# Side-chain swaps in a minibinder against a truncated hemoglobin

A glutamine set among phenylalanine, methionine and leucine side chains marked the binding site on the target, a group 1 truncated hemoglobin from Alphaproteobacteria. All structures and effects on binding were computed, not measured.

Target sequence: MSKSLYDKYGGFKTVSRVVITFYELVLDSDVVGHHFDDIDMGRLIDHQTKFMSSLLGGPVSFGDERLRTVHRGLIITHAEFDEIITLLSEALQMHGMEQGDINMVRQAIETKRGVIVAREPS

Starting minibinder: SPRFPMIAAIHLILSIAMVVLVMNRGRREGYSEEETREEIRRLIERILEGWREFLEFVRDLIEGDEEDAELQEENMGRLERVLRALL

Backbone model:
Amino acid sequence: MSKSLYDKYGGFKTVSRVVITFYELVLDSDVVGHHFDDIDMGRLIDHQTKFMSSLLGGPVSFGDERLRTVHRGLIITHAEFDEIITLLSEALQMHGMEQGDINMVRQAIETKRGVIVAREPS
Amino acid sequence: SPRFPMIAAIHLILSIAMVVLVMNRGRREGYSEEETREEIRRLIERILEGWREFLEFVRDLIEGDEEDAELQEENMGRLERVLRALL
């Protein structure tokens, strides 16, 4: 049986650590933290960690909830985009990811700036 | 300030990061390009299947409104294009 992607990247523990650290940095950020003032962060982090672990073939799954109704809307500013990339890079670095991998992650995300950032006039 | 768009953007960014890290790890561990591509394809399919469920969860979490709902569907199309371009 092929080794799962989950096993290759240190399992649920590593995913959990990165996601928790990332959101701790987000909550402390003067740039983006205000978006989360009245959010149940425990529920958000738990759900997102389970989702990311399931992507790697880990033991957690979301089941067969097949609701396909989706919402439009992904509007953040360039400054918010920059901050999120920085905080993610810091979280990855804190958990021992190689700088080369972090750089490739940053570059891949950067190429998607035009899709992610709102085009609203300032 | 819109909380839903920020959480959705973060989810997309985390998904991109996961794809890249899986891609780089596969290369380092001696997987063929075909094996790595197939694993990334499966990863993208799981992301797309889970995206709608995650965003419904976020809507319940923050009691999102109808305008956020319309913006989210456009982002689903963008997400699919973004992730498949990594193949």
């Amino acid at each position: 049986m092929s080794k799962s992607l989950y096993d290759k990247y240190g399992g649920f523990k590593t995913v959990s650590r990165v996601v928790i650290t990332f959101y701790e940095l987000v909550l402390d950020s003067d740039v983006v933290g205000h978006h989360f003032d009245d959010i149940d962060m425990g529920r958000l982090i738990d759900h997102q960690t389970k989702f990311m672990s399931s992507l790697l073939g880990g033991p957690v799954s979301f089941g067969d909830e097949r609701l396909r109704t989706v919402h439009r809307g992904l509007i953040i500013t360039h400054a918010e985009f920059d901050e999120i990339i920085t905080l993610l890079s810091e979280a990855l670095q804190m958990h021992g990811m190689e700088q080369g991998d972090i750089n490739m992650v940053r570059q891949a995300i950067e190429t998607k700036r035009g899709v992610i950032v709102a085009r609203e006039p300032s | 300030s819109p909380r839903f768009p920020m959480i959705a953007a973060i989810h997309l960014i985390l998904s991109i990061a996961m794809v890249v890290l899986v891609m780089n790890r596969g290369r380092r561990e001696g997987y063929s390009e075909e094996e790595t591509r197939e694993e990334i394809r499966r990863l993208i399919e799981r992301i797309l299947e889970g995206w709608r469920e995650f965003l419904e969860f976020v809507r319940d979490l923050i009691e999102g409104d109808e305008e956020d709902a319309e913006l989210q569907e456009e982002n689903m199309g963008r997400l699919e294009r973004v992730l498949r371009a990594l193949l």

That glutamine, target Q48, formed a hydrogen bond with H11 on the first of the 87-residue binder's three helices. Each round made one or two swaps in the working design, meaning the best binder so far, and was judged against it.

## 1. L61→F and D68→Q

Binder L61, on helix 2, rested against target I39, D40, R43 and L44, while D68 on helix 3 had no steady partner. The pair ranked worse and was dropped. The variant could not be placed reliably, so crowding by the larger ring remained only a possibility.

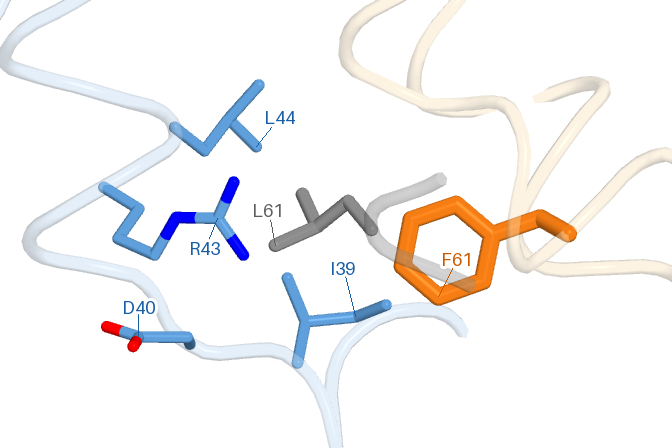
L61→F beside target I39, D40, R43 and L44, with the variant laid onto the earlier pose (old side chain gray, new one orange, target residues blue). In every panel, a dashed line is a polar contact in that particular model; the text goes by what most predictions agree on, which may be fewer bonds.

## 2. E70→S

On helix 3, binder E70 leaned on target R72. The ranking hardly moved, and glutamate stayed. Serine made no lasting contact, but binder F4 reached target R72 and binder E67 met target H71, perhaps offsetting the loss.

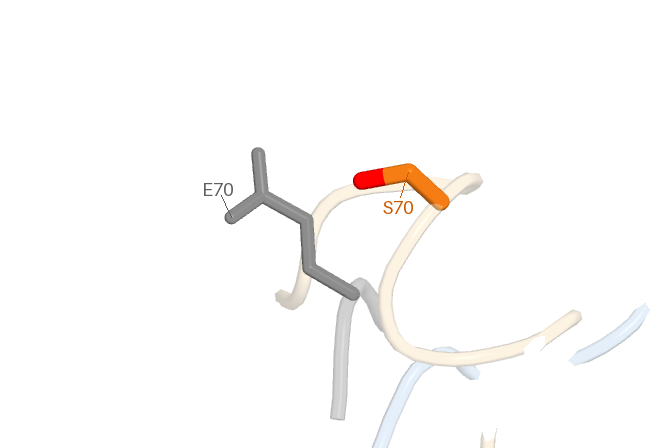
E70→S, with the old binder laid onto the new pose and no target residue near enough to draw.

## 3. R25→A and A85→S

Binder R25 on helix 1 lay against target K8, and binder A85 on helix 3 grazed target K112. This variant ranked better and became the working design. A25 settled against target L5, and S85 hydrogen-bonded to target K112. Either the new bond or the removal of a positive charge beside a lysine may have helped.

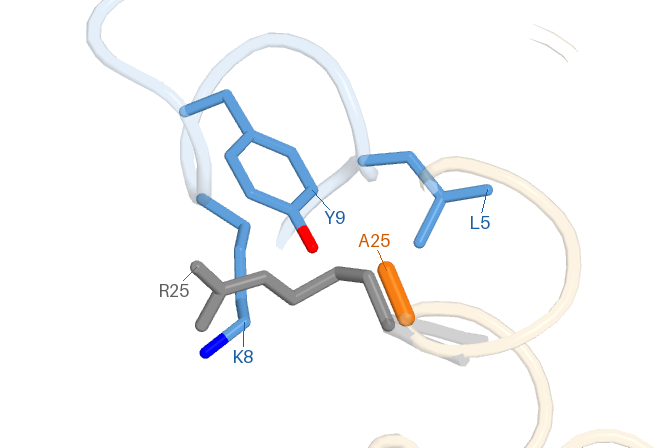
R25→A with target L5, K8 and Y9.

## 4. G26→L and E74→A

Binder G26 on helix 1 only brushed target L5. On helix 3, E74 touched target H71 and R72 and hydrogen-bonded to the R72 backbone. Together the swaps ranked better, and both were carried forward. L26 skimmed target K8, and A74 kept only faint contact with the target loop around R72. These contacts did not explain the gain, although leucine may have steadied the helix better than flexible glycine.

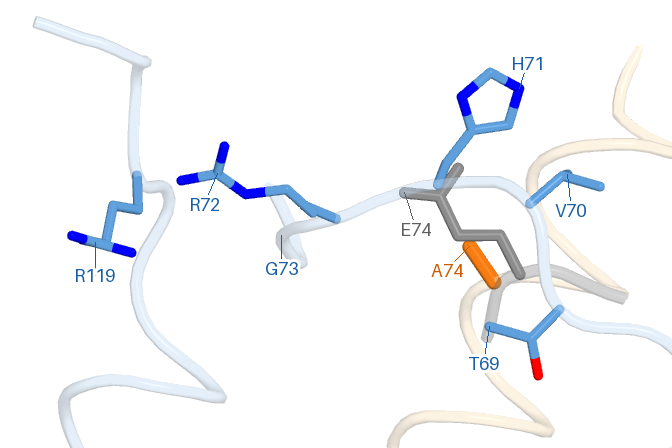
E74→A beside the target loop from T69 to G73.

## 5. A74→E

Binder A74, in light contact with target R68, V70, H71 and R72, was changed back to glutamate. The result was about level, so alanine remained. E74 regained its backbone hydrogen bond and formed a salt bridge with target R72, with no evident benefit. This reversal pointed to L26 as the likelier source of the previous gain.

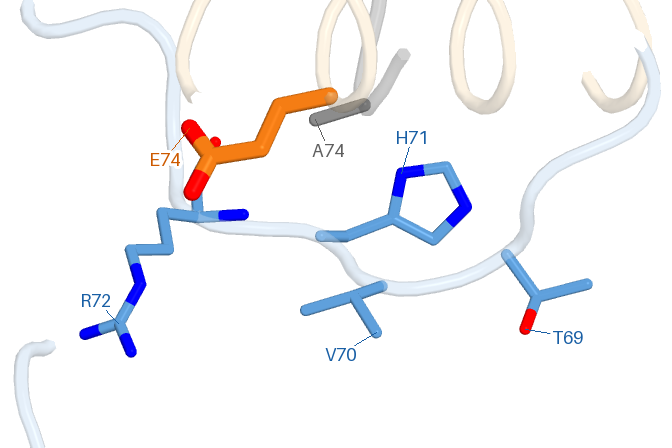
A74→E with target T69, V70, H71 and R72.

## 6. A17→I and L48→W

Binder A17 on helix 1 sat just within reach of target L88 and V105, and L48 on helix 2 grazed target L67. The variant ranked far worse and was discarded. I17 pressed against target L88, V105 and I109, while W48 found no steady partner. Binder I13, L14 and I16 lost target F81, F22 and A108, respectively, suggesting that isoleucine displaced helix 1, though tryptophan could have contributed.

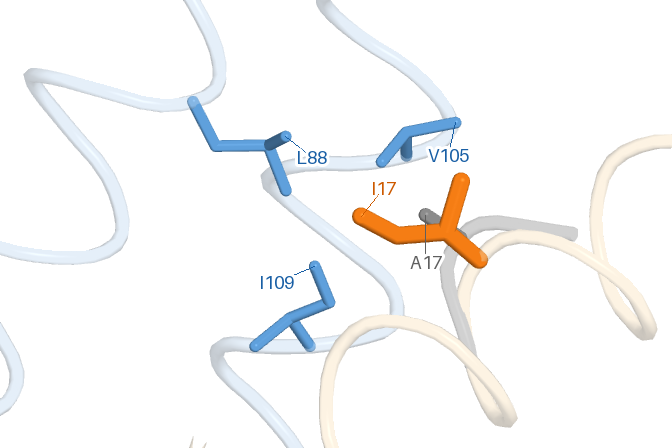
A17→I with target L88, V105 and I109.

## 7. I7→L

Binder I7 on helix 1 contacted target F36 and L44. Leucine ranked about the same and was not adopted. It held both partners and added target I39, so this nonpolar patch appeared to accept either shape.

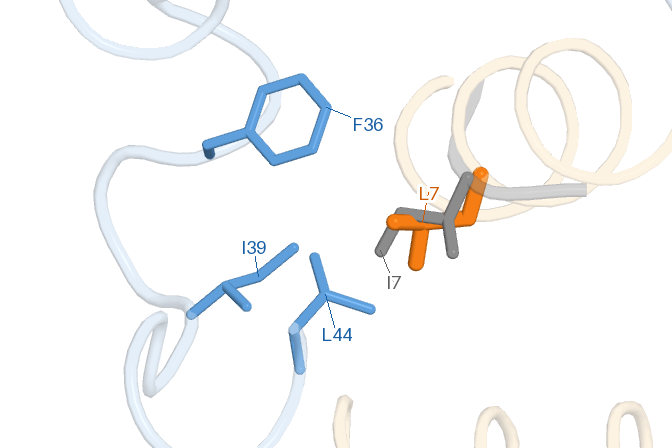
I7→L with target F36, I39 and L44.

## 8. R28→A and Y31→R

Binder R28 on helix 1 formed salt bridges with target E98 and D101, and Y31 in the following loop brushed target K8. A worse ranking left the working design unchanged. A28 only skimmed target S2, K3 and S4, and R31 had no stable contact. Losing the charge pairing was a plausible cause, but neither swap was tested alone.

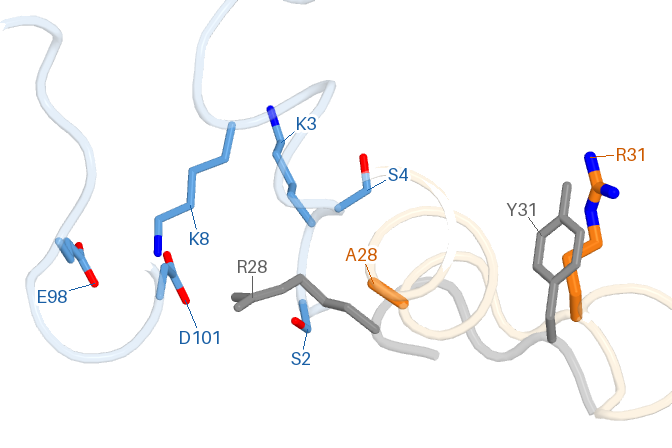
R28→A and Y31→R with target S2, K3, S4, K8, E98 and D101.

## 9. V20→L and R46→M

Binder V20 on helix 1 lay on target M104 and V105. R46 on helix 2 touched target L55, G58 and P59, hydrogen-bonding to the backbone of the first two. The combination ranked far worse and was set aside. L20 shifted to target A108, and M46 kept only its packing against target L55. Methionine cannot replace arginine's hydrogen bonds and leucine may have been too large, so either could have been responsible.

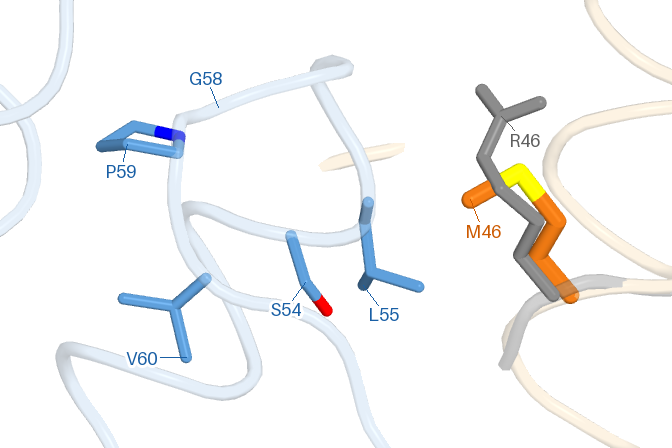
R46→M with target S54, L55, G58, P59 and V60.

## 10. I47→F and F57→Q

On helix 2, binder I47 met target L55, and F57 covered target R43, L44 and H47. These swaps ranked worse, and neither was kept. F47 added target F51 and M52, whereas Q57 hydrogen-bonded to target H47 but left R43 and L44. The new contacts may not have repaid the lost aromatic packing, or F47 may have crowded its neighbors.

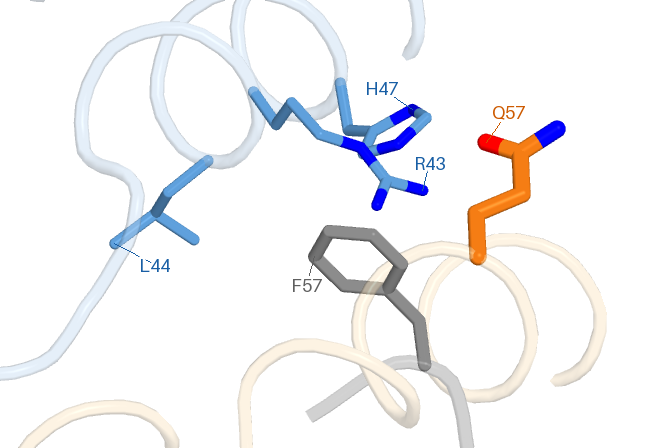
F57→Q with target R43, L44 and H47.

## 11. M6→F

Binder M6 on helix 1 filled a pocket lined by target V32, H35, F36, I76, E80 and I84. Phenylalanine ranked worse, so methionine stayed. The ring touched the same residues, which left the cause unclear, but a flexible chain probably fitted the pocket more comfortably.

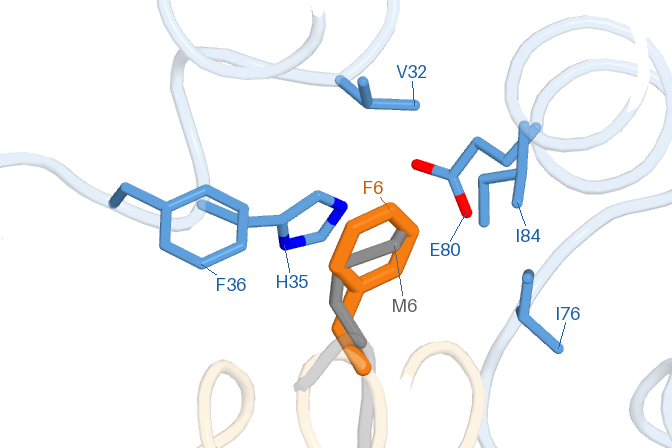
M6→F among target V32, H35, F36, I76, E80 and I84.

## 12. M6→F and A17→V

The same pocket swap was paired with one at binder A17, which lightly touched target L88 and V105. This variant ranked far worse and was rejected. F6 kept the pocket contacts and V17 met target V105 and I109, but binder R3, I7 and I13 lost target I39, L44 and F81, respectively. The drop exceeded that for M6→F alone, implying an added cost from valine. As in round 6, a branched side chain here may have unseated helix 1.

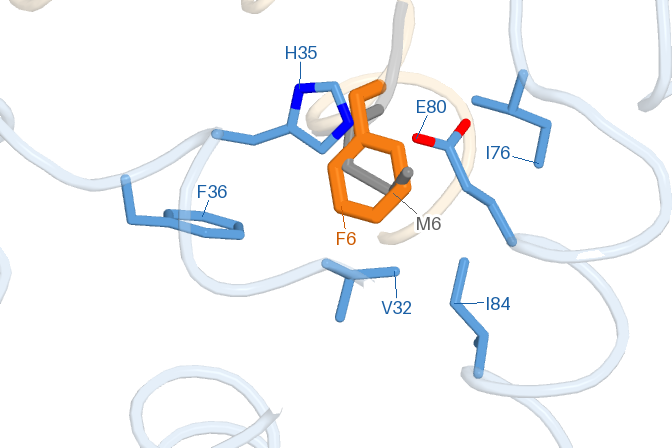
M6→F in the double swap, with target V32, H35, F36, I76, E80 and I84.

## 13. R78→K

Binder R78 on helix 3 lay along target G73, L74 and V115 and hydrogen-bonded to the V115 backbone. The swap made little difference to the ranking and was not retained. Lysine lost target G73 and L74 but preserved both the packing and the bond at V115, which apparently sufficed.

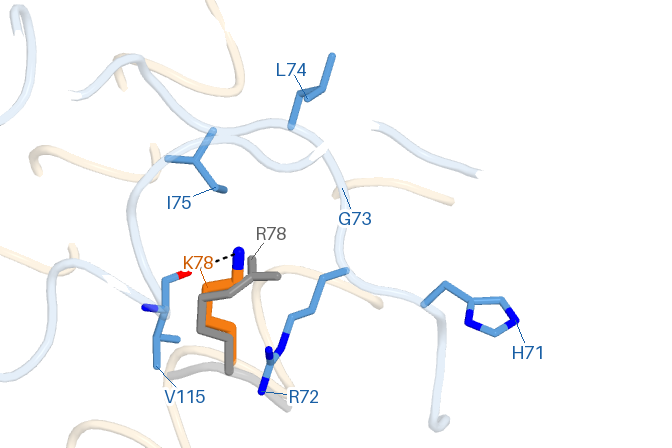
R78→K with target V115 and the loop from H71 to I75.

## 14. I13→M

On helix 1, binder I13 nestled among target F81, I84 and I109. Methionine ranked on a par with it, and isoleucine stayed. The same partners remained in contact, suggesting that nonpolar character mattered more here than branching.

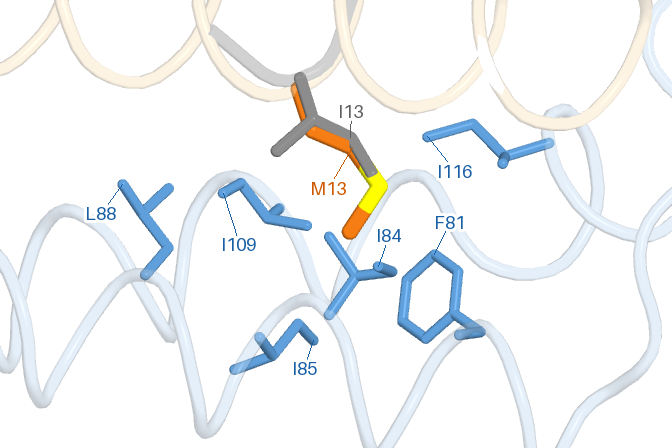
I13→M with target F81, I84, I85, L88, I109 and I116.

## 15. Y31→H and E70→Y

Binder loop residue Y31 grazed target K8, while E70 on helix 3 now rested on target V70. The ranking was essentially unchanged, and neither swap was carried forward. H31 had no steady partner and Y70 still met target V70, consistent with tolerant positions at the interface's edge.

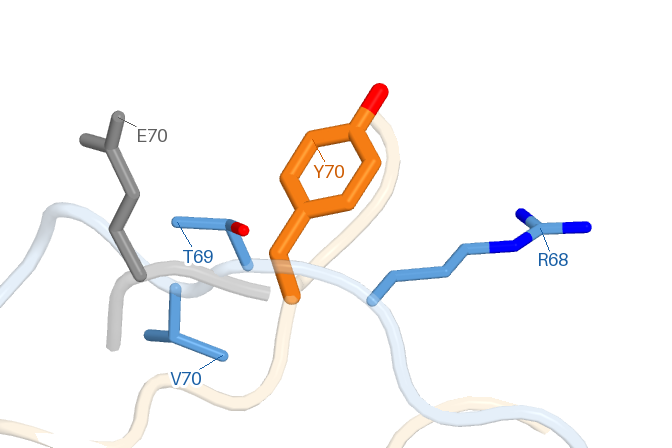
E70→Y with target R68, T69 and V70, the old binder laid onto the new pose.

## 16. W51→S

Binder W51 on helix 2 had no consistent contact with the target. Serine ranked better and entered the working design. It only brushed target F51, so direct contacts did not account for the gain. Removing the bulky ring may have let helix 2 sit more favorably.

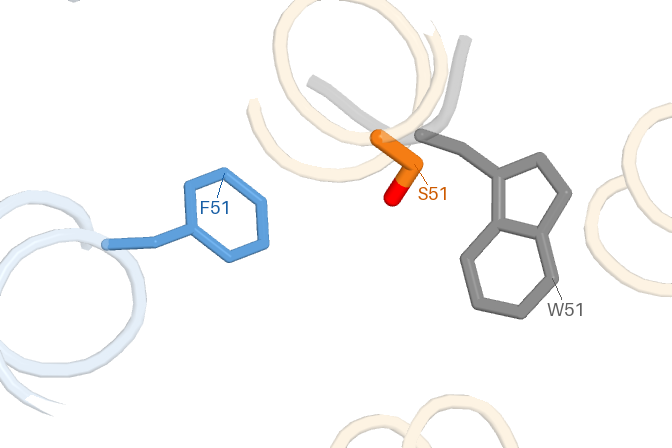
Binder W51→S beside target F51.

## 17. R41→E and R78→I

Binder R41 on helix 2 lacked a steady partner. R78 on helix 3 touched target L74 and V115 and hydrogen-bonded to the backbones of target R72 and V115. The variant ranked about the same and was not kept. E41 also stayed out of contact, while I78 lay against target G73, L74 and V115 without those bonds, hinting that nonpolar packing could substitute for them.

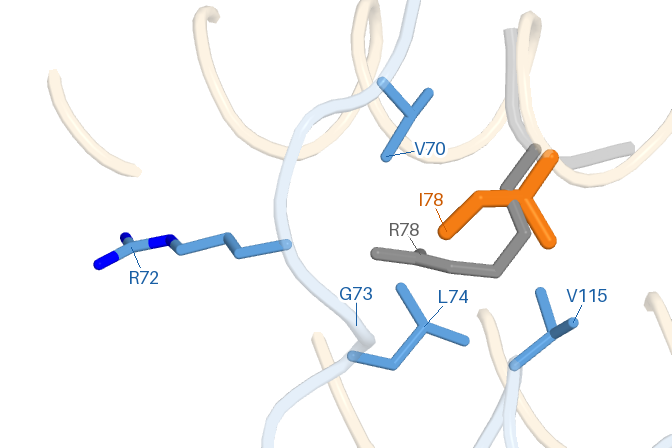
R78→I with target V70, R72, G73, L74 and V115.

## The final design

The best design came from round 16 and ranked far better than the start, with a confidently predicted interface. It carried R25→A, G26→L, W51→S, E74→A and A85→S.

Final sequence: SPRFPMIAAIHLILSIAMVVLVMNALRREGYSEEETREEIRRLIERILEGSREFLEFVRDLIEGDEEDAELQEANMGRLERVLRSLL

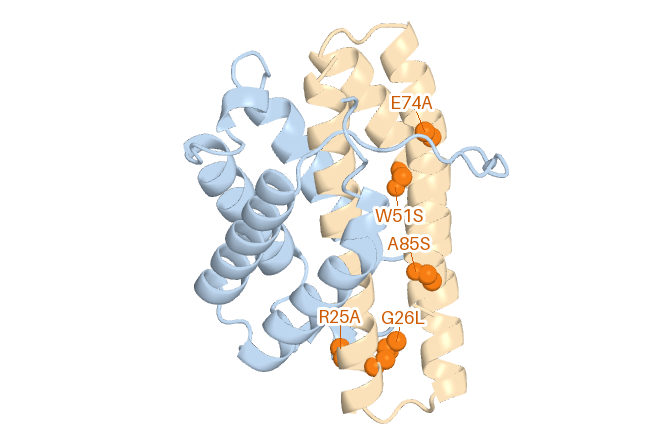
The final complex, with the target pale blue, the binder pale orange and side chains that differ from the start as orange spheres.

## What the predictions favored

Binder helix 1 carried the core of the modelled interface, with nonpolar M6, I7, I10, I13, L14, I16, M18, V20 and L21 along the target's helices and H11 bonded to target Q48. The predictions favored flexible methionine over phenylalanine at binder position 6 and small alanine at 17, while positions 7 and 13 accepted similar nonpolar side chains.

Around that core, they favored keeping binder R28 near target D101, R46 at the target L55 backbone, and F57 and L61 over target R43 and L44. The evidence for these, and for V20, came only from paired swaps. Better-ranked binders also had serine in place of tryptophan at 51, leucine in place of glycine at 26, and A25 together with S85. Binder positions 70, 74 and 78 tolerated the varied chemistry tried there.

The predictions argued against adding bulk at binder positions 6 and 17 and, less certainly, against giving up the arginines at 28 and 46 or the aromatic ring at 57.